# Shaping a minibinder around a cupin's phenylalanine

A phenylalanine stands at the centre of this site on the target, a bacterial cupin domain-containing protein, and helices 2 and 4 of a 69-residue minibinder close around its ring.

Target sequence: MAAPDSARAWIEALGLQAHPEGGWYREVYRSPERVAAEGLPERYTGPRSLGTSIYFLMTGDRPTRFHRLRSDETWHFHAGSGAVVHLLIEGAGYARGLVGLDVDAGERPQVQIPRGAWFAATVNDPDGYTLVGCTVQPGFEFEDFELGQRDALLASFPDHRDVILRGT

Starting binder: GVANIDIEELLKMDSGEIMDMMHEMTPDELEELAEKIKKAVAETGDPKVAFHLRKILQYLELFIELRKQ

The two are predicted to dock like this:
Amino acid sequence: MAAPDSARAWIEALGLQAHPEGGWYREVYRSPERVAAEGLPERYTGPRSLGTSIYFLMTGDRPTRFHRLRSDETWHFHAGSGAVVHLLIEGAGYARGLVGLDVDAGERPQVQIPRGAWFAATVNDPDGYTLVGCTVQPGFEFEDFELGQRDALLASFPDHRDVILRGT
Amino acid sequence: GVANIDIEELLKMDSGEIMDMMHEMTPDELEELAEKIKKAVAETGDPKVAFHLRKILQYLELFIELRKQ
């Protein structure tokens, strides 16, 4: 049986839903085991699941919106075009992770997004898609999420206007 | 119809459950939930509960934006 070969086919096969920040997603795992706030680093204000995992699909016709998490996140390449994860890191500036299978071009199947980094992504093939798994430990909660605001990001990263405008 | 969830039930749900619920709600139901949350934020005396509800509300407002497109 052939693997899906289009964004639409993957969205249907995996039951993905539109994400308001861009792309399509589905949470496929949330650990039933929880850690109380006292067992977590001090930046957490309440209990968390041990971990969460989602499918996430992006298309080449639009970048995702900049956001950051209180937790580290790993992207795991599954299918399609390679993609660029654009990172804005206070004190360090702009960095990028190349997620995909073209090792000669510097792509890697796993890309780490450190906590506190602002990130957004673009798909290399403008007519294509990128499907990844995203794992977050401890597990994702709304309290850990912050949407990037254009004027604040431009103030903090004035040398990176073009990427900020595309992702806000 | 309108989702009939009360705030006590909402506070027991994890973020994955809340996102699943929001995907099933109509635009009118999402707006009604937003109004319930705003009232609960105004009424609670517990700053941790208020913060939690505000974070839910922020994400809910993104879903409302999505449905207007």

That residue is target Phe142, flanked by the acidic Glu141 and Glu143. Nothing here is measured: structures and binding effects alike are computed predictions. Each trial alters the incumbent, the best design so far. Substitutions are always in the binder, and the partners they touch belong to the target.

## Trial 1

Binder Ile18, in helix 2, rests against Phe142, while Leu66, in helix 4, meets Ala18. What happens with I18F/L66I?

Predicted affinity is lower, so the incumbent stays. Phe18 still touches Phe142, Ile66 shifts to Pro20, and binder His23 loses its hydrogen bond to target Tyr25. The bulkier ring may nudge helix 2, though either substitution could be responsible.

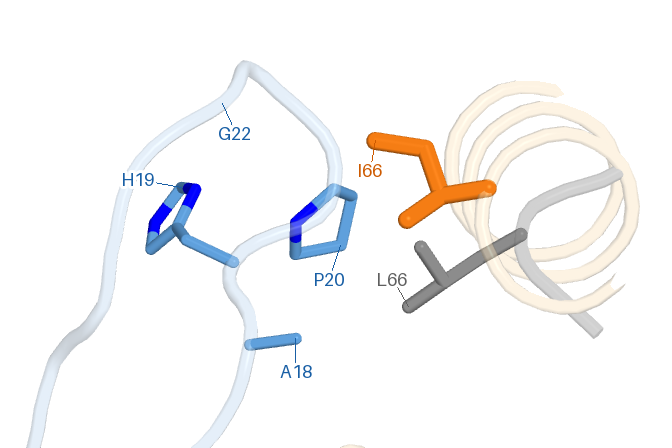
L66I near target Ala18 and Pro20, with the old side chain gray, the new one orange and target residues blue. In every panel, a dashed line is a polar contact in that particular model; the text goes by what most predictions agree on, which may be fewer bonds.

## Trial 2

In helix 4, Phe63 covers target Pro20, close to where Leu66 meets Ala18. How does F63I/L66E fare?

Predicted affinity is essentially unchanged, and neither substitution is kept. Ile63 still reaches Pro20, and Glu66 forms a salt bridge with target Arg62. Binder Met19 gains Phe140, while binder Tyr59 switches its hydrogen bond from Glu21 to Tyr25. Gains and losses plausibly cancel.

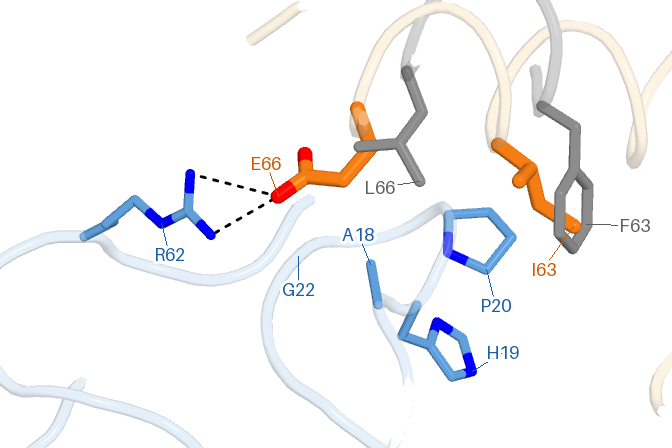
F63I/L66E beside target Ala18, Pro20 and Arg62.

## Trial 3

Ser15, in helix 2, nestles against Phe140, Glu141 and Phe142, hydrogen bonding to Glu141 and the Phe142 backbone. Glu65, in helix 4, only grazes target Arg65. What follows from S15F/E65Q?

The predicted effect is strongly negative. The binder can no longer be placed reliably, perhaps because a ring cannot fit serine's niche or replace its hydroxyl.

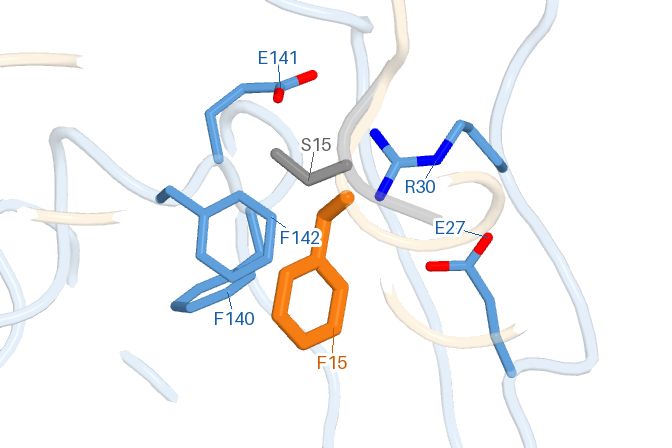
S15F beside target Phe140, Glu141 and Phe142.

## Trial 4

Along helix 2, Met19 lies against Tyr25 and Phe142, and His23 touches Gln17 while bonding to Tyr25. What if both change, along with the outlying Glu65 and Leu66, in M19L/H23I/E65S/L66V?

Predicted affinity comes out lower. Leu19 keeps methionine's partners, Ser65 has no lasting contact and Val66 meets Pro20. Ile23 retains only Gln17, and binder Tyr59 loses its bond to Glu21, so missing hydrogen bonds may explain the cost.

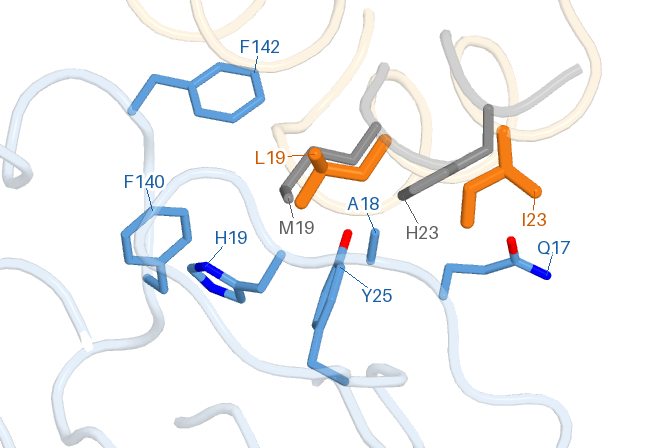
M19L/H23I near target Gln17, Tyr25 and Phe142.

## Trial 5

Lys55 stretches from helix 4 across Phe142 and Glu143 to hydrogen bond with the Phe145 backbone, whereas Glu65 merely brushes Arg65. What does K55V/E65Y do?

It gives far lower predicted affinity and no dependable binding arrangement. Valine has neither lysine's reach nor its amino group, a likely cause, although E65Y cannot be excluded.

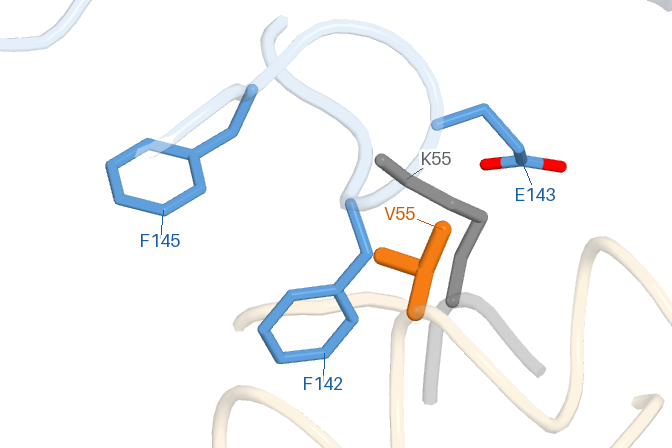
K55V beside target Phe142, Glu143 and Phe145.

## Trial 6

Met19 spans Tyr25 and Phe142, and His52, in helix 4, hydrogen bonds to Glu143. Where does M19I/H52N lead?

The predicted effect is large and negative. Ile19 keeps the same partners, but Asn52 hardly reaches Glu143. Binder His23 stops packing against Tyr25, and binder Tyr59 loses its Glu21 bond. Isoleucine branches near the backbone and may unsettle its neighbours, while asparagine may be too short.

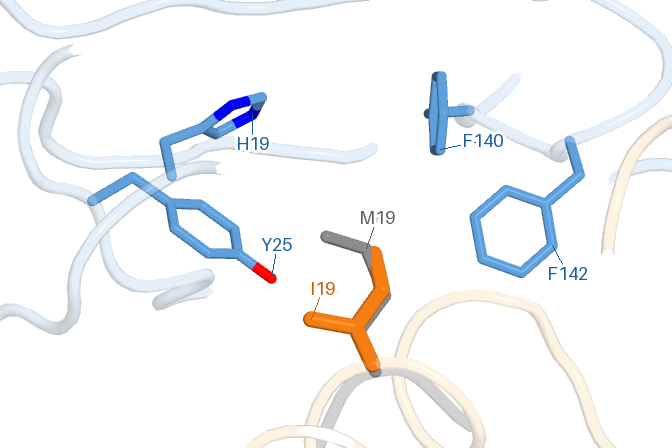
M19I near target Tyr25, Phe140 and Phe142.

## Trial 7

In helix 4, Ile56 touches Phe142, while Tyr59 sits among Pro20, Phe142 and Phe145 and hydrogen bonds to Glu21. What comes of I56T/Y59F?

Predicted affinity is higher, and this becomes the incumbent. Thr56 still touches Phe142. Phe59 gives up the hydrogen bond, keeps the packing and adds Phe140. A plain ring may suit this nonpolar patch better, but the threonine's share is unknown.

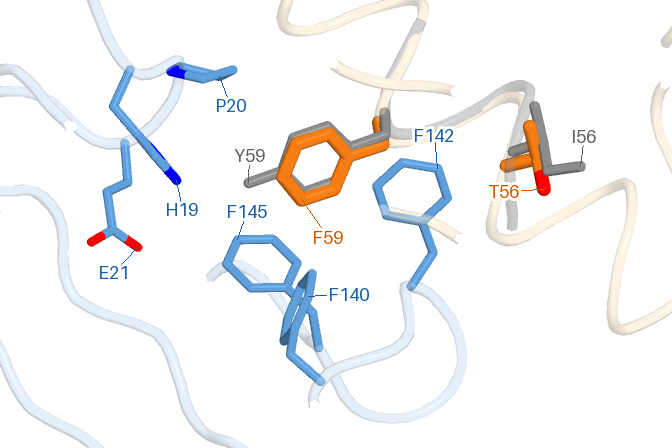
I56T/Y59F among target Pro20, Glu21, Phe140, Phe142 and Phe145.

## Trial 8

Take Ser15 at Glu141, Phe59 in the aromatic patch, Glu65 near Arg65 and Leu66 on Ala18. How does the design respond to S15N/F59V/E65A/L66I?

Predicted affinity is much lower, and no trustworthy complex emerges. Asparagine may crowd the serine's niche while valine leaves the patch underfilled.

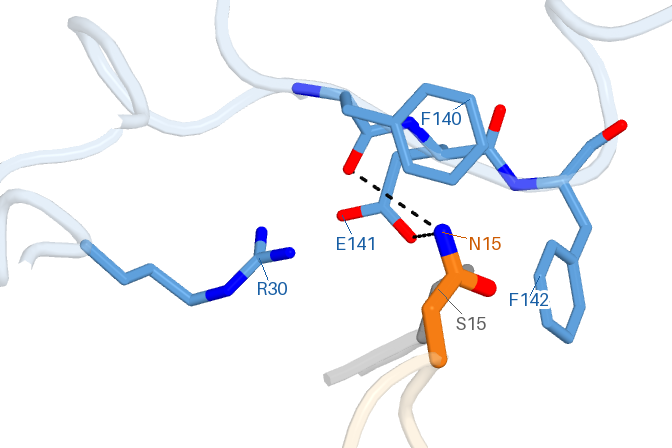
S15N beside target Arg30, Phe140, Glu141 and Phe142.

## Trial 9

Asp14, in the loop before helix 2, forms a salt bridge with Arg30, and Phe51, in helix 4, leans on Glu143. What should we expect of D14N/F51Y?

The predicted effect is roughly neutral, leaving the incumbent in place. Asn14 touches Arg30 without the salt bridge, while Tyr51 keeps Glu143 and adds a hydrogen bond to Arg70. One may offset the other.

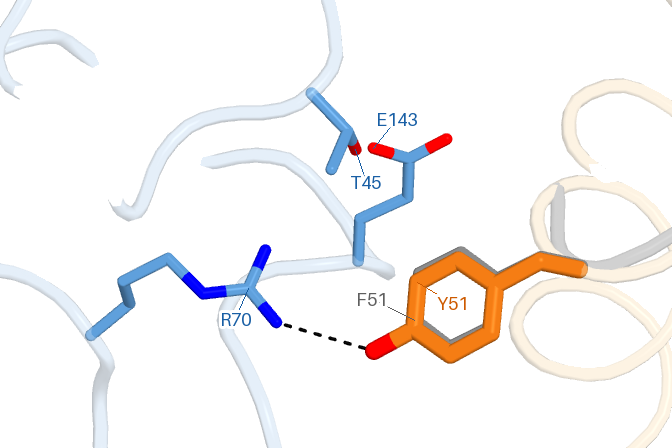
F51Y near target Thr45, Arg70 and Glu143.

## Trial 10

Gly16, in helix 2, skims target Glu27 and Arg30, while Phe59 lies against Pro20 and the target's phenylalanines. What about G16M/F59R?

Far lower predicted affinity results, with the binder's position uncertain. Burying arginine's charge in a nonpolar patch is probably costly, and methionine may also lack room.

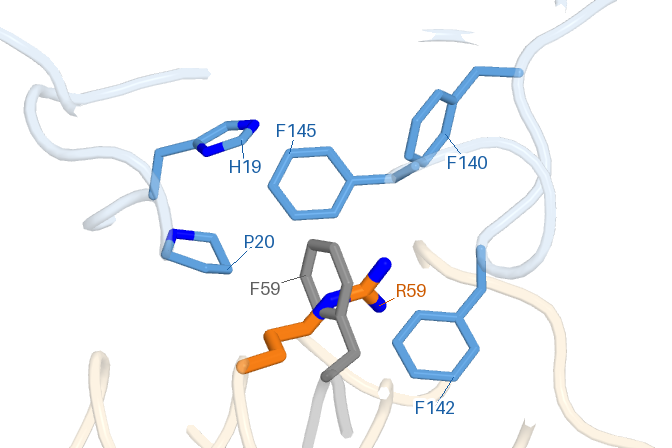
F59R among target Pro20, Phe140, Phe142 and Phe145.

## Trial 11

Ile18 and Lys55 both touch Phe142, Phe51 meets Glu143, and Phe63 covers Pro20. What is the result of I18M/F51I/K55I/F63I?

The predicted effect is sharply negative, and the new contacts cannot be read with confidence. Losing the lysine's bond to the target backbone would fit trial 5, but neither trial isolates it.

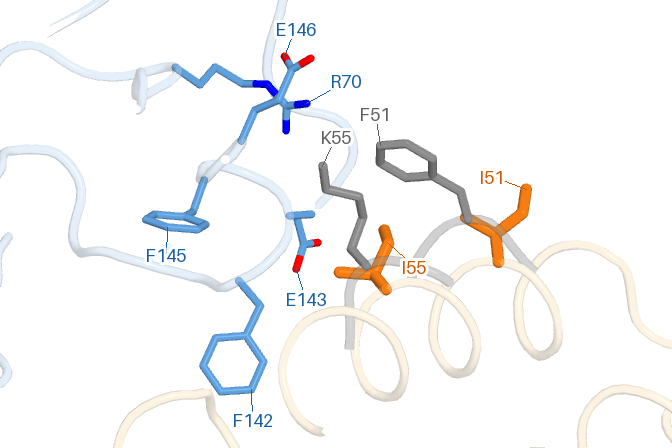
F51I/K55I near target Arg70, Phe142, Glu143 and Phe145.

## Trial 12

Asp14 pairs with Arg30, Ser15 bonds to Glu141, His23 bonds to Tyr25, and Phe59 occupies the aromatic patch. How does D14H/S15L/H23T/F59V compare?

Its predicted affinity is far lower, with no convincing fit to the target. Like trial 8, it enlarges binder position 15 and shrinks position 59, suggesting that size matters at one or both.

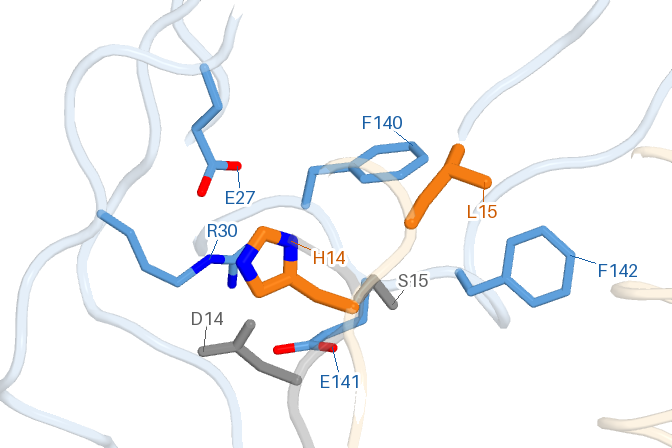
D14H/S15L beside target Arg30, Glu141 and Phe142.

## Trial 13

Leu62, in helix 4, touches Pro20 and Leu147, a turn beyond Phe59 on Phe142, and Asp14 still pairs with Arg30. What does D14F/M19L/F59Y/L62F, which also replaces the methionine against Tyr25, bring?

The predicted effect is heavily negative, leaving no reliable contacts to explain it. The starting design accommodates Tyr59, and trial 4 still docks with Leu19, so suspicion falls on the new rings at 14 and 62, or on the combination.

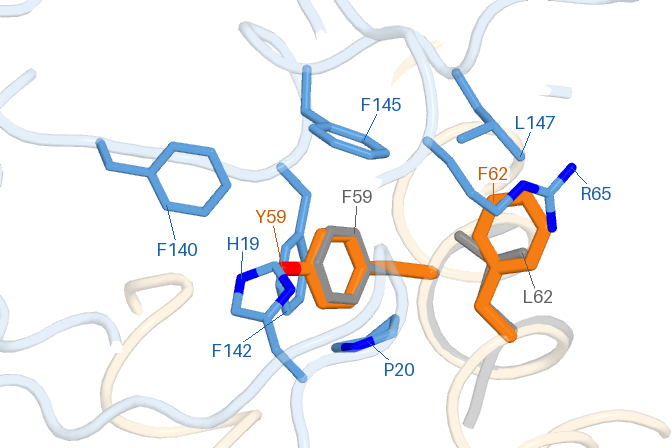
F59Y/L62F near target Pro20, Phe142, Phe145 and Leu147.

## Trial 14

Consider again Met19, against Tyr25 and Phe142, and Glu65, at the fringe of Arg65. Which way does M19I/E65L go?

Predicted affinity is much lower. Leu65 finds no stable partner, and Ile19 keeps methionine's, but binder His23 leaves Tyr25 and bonds to Gln17 instead. The echo of trial 6 suggests that branching at 19 disturbs the histidine one turn away.

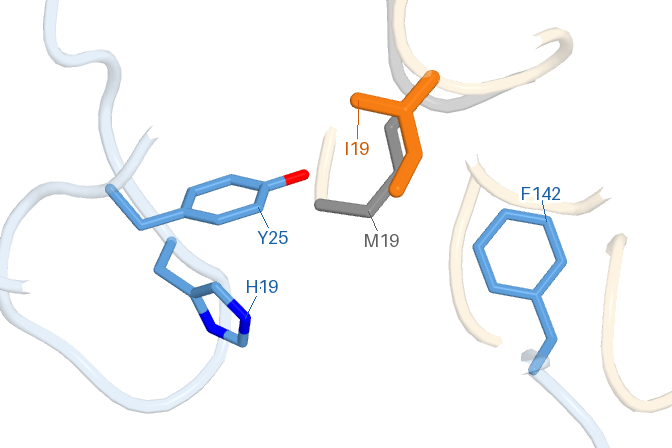
M19I beside target His19, Tyr25 and Phe142.

## Trial 15

Asp14 pairs with Arg30, Phe51 and His52 both engage Glu143, and Leu62 touches Pro20 and Leu147. What happens under D14N/F51Y/H52R/L62M?

The predicted effect is positive, and all four substitutions are carried forward. Arg52 forms salt bridges with Glu141 and Glu143, and Met62 adds Phe145. Tyr51 meets Thr45 and bonds to Arg70 and the Glu143 backbone, Asn14 stays against Arg30, and binder His23 gains a bond to the Ala18 backbone.

Since D14N/F51Y is neutral by itself, the gain probably involves arginine complementing the acidic pair, flexible methionine fitting the nonpolar edge, or both.

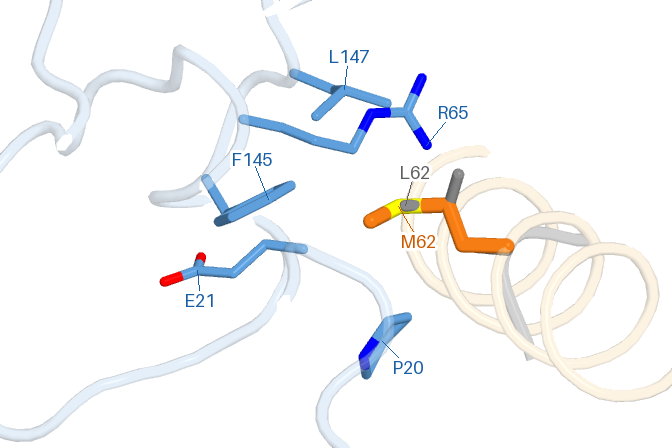
L62M near target Pro20, Phe145 and Leu147.

## Trial 16

Asp20, in helix 2, scarcely reaches Gln17, and Leu60, in helix 4, has no consistent target partner. What does D20Q/L60V do?

Predicted affinity is higher, making this the incumbent. Gln20 remains marginal and Val60 remains without a partner, so the contacts do not explain the gain.

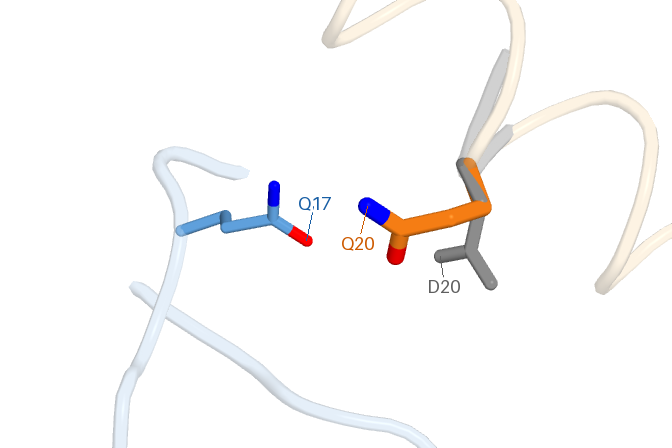
D20Q beside target Gln17.

## Trial 17

Neither binder Met13, in a loop, nor Pro27, in helix 3, holds a contact with the target. How does M13F/P27L turn out?

Predicted affinity is about the same, and the incumbent stands. Neither new residue engages the target. Elsewhere, binder Gln20 bonds to Gln17, Met22 meets Phe142 and Phe59 regains Phe140, without evident benefit.

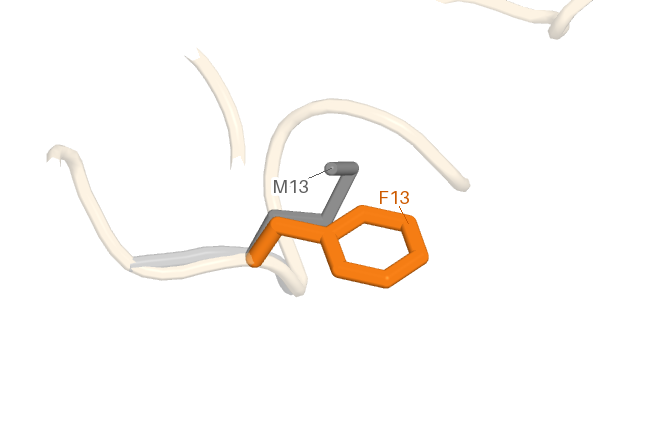
M13F, with no target residue near enough to draw.

## What this target asks of a binder

The best design comes from trial 16 and carries D14N/D20Q/F51Y/H52R/I56T/Y59F/L60V/L62M. Its predicted affinity is far higher than the starting binder's, and its interface is modelled with confidence.

Final binder: GVANIDIEELLKMNSGEIMQMMHEMTPDELEELAEKIKKAVAETGDPKVAYRLRKTLQFVEMFIELRKQ

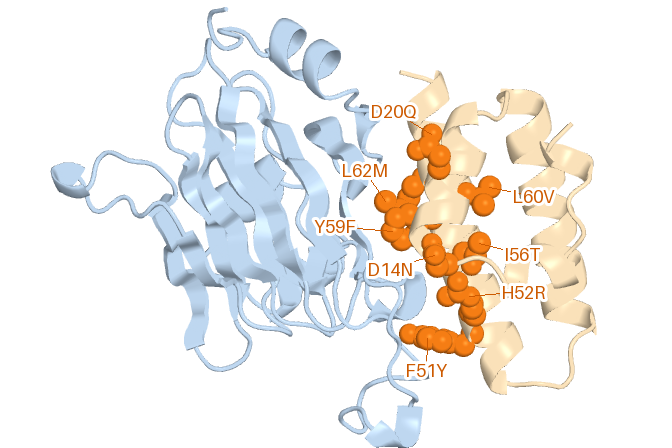
The final complex, with the target pale blue, the binder pale orange and side chains that differ from the start as orange spheres.

The predictions favor enclosing target Phe142 with binder Ile18, Met19, Lys55, Thr56 and Phe59. Nonpolar side chains extend that cover: Phe59 and Met62 over Pro20 and Phe145, and Phe63 on Pro20. Binder positions 63 and 66 appear to allow some variation.

Around this core, they favor precise polar partners: a small serine at 15 for Glu141, histidine at 23 for Tyr25, and a long lysine at 55 for the Phe145 backbone. The best combination also offers arginine at 52 to the acidic pair and tyrosine at 51 to Arg70, while the salt bridge to Arg30 seems dispensable.

They disfavor designs with larger residues at 15, isoleucine at 19, branched hydrophobic residues at 55, or valine or arginine at 59. Because every trial combines substitutions, each of these preferences remains an inference.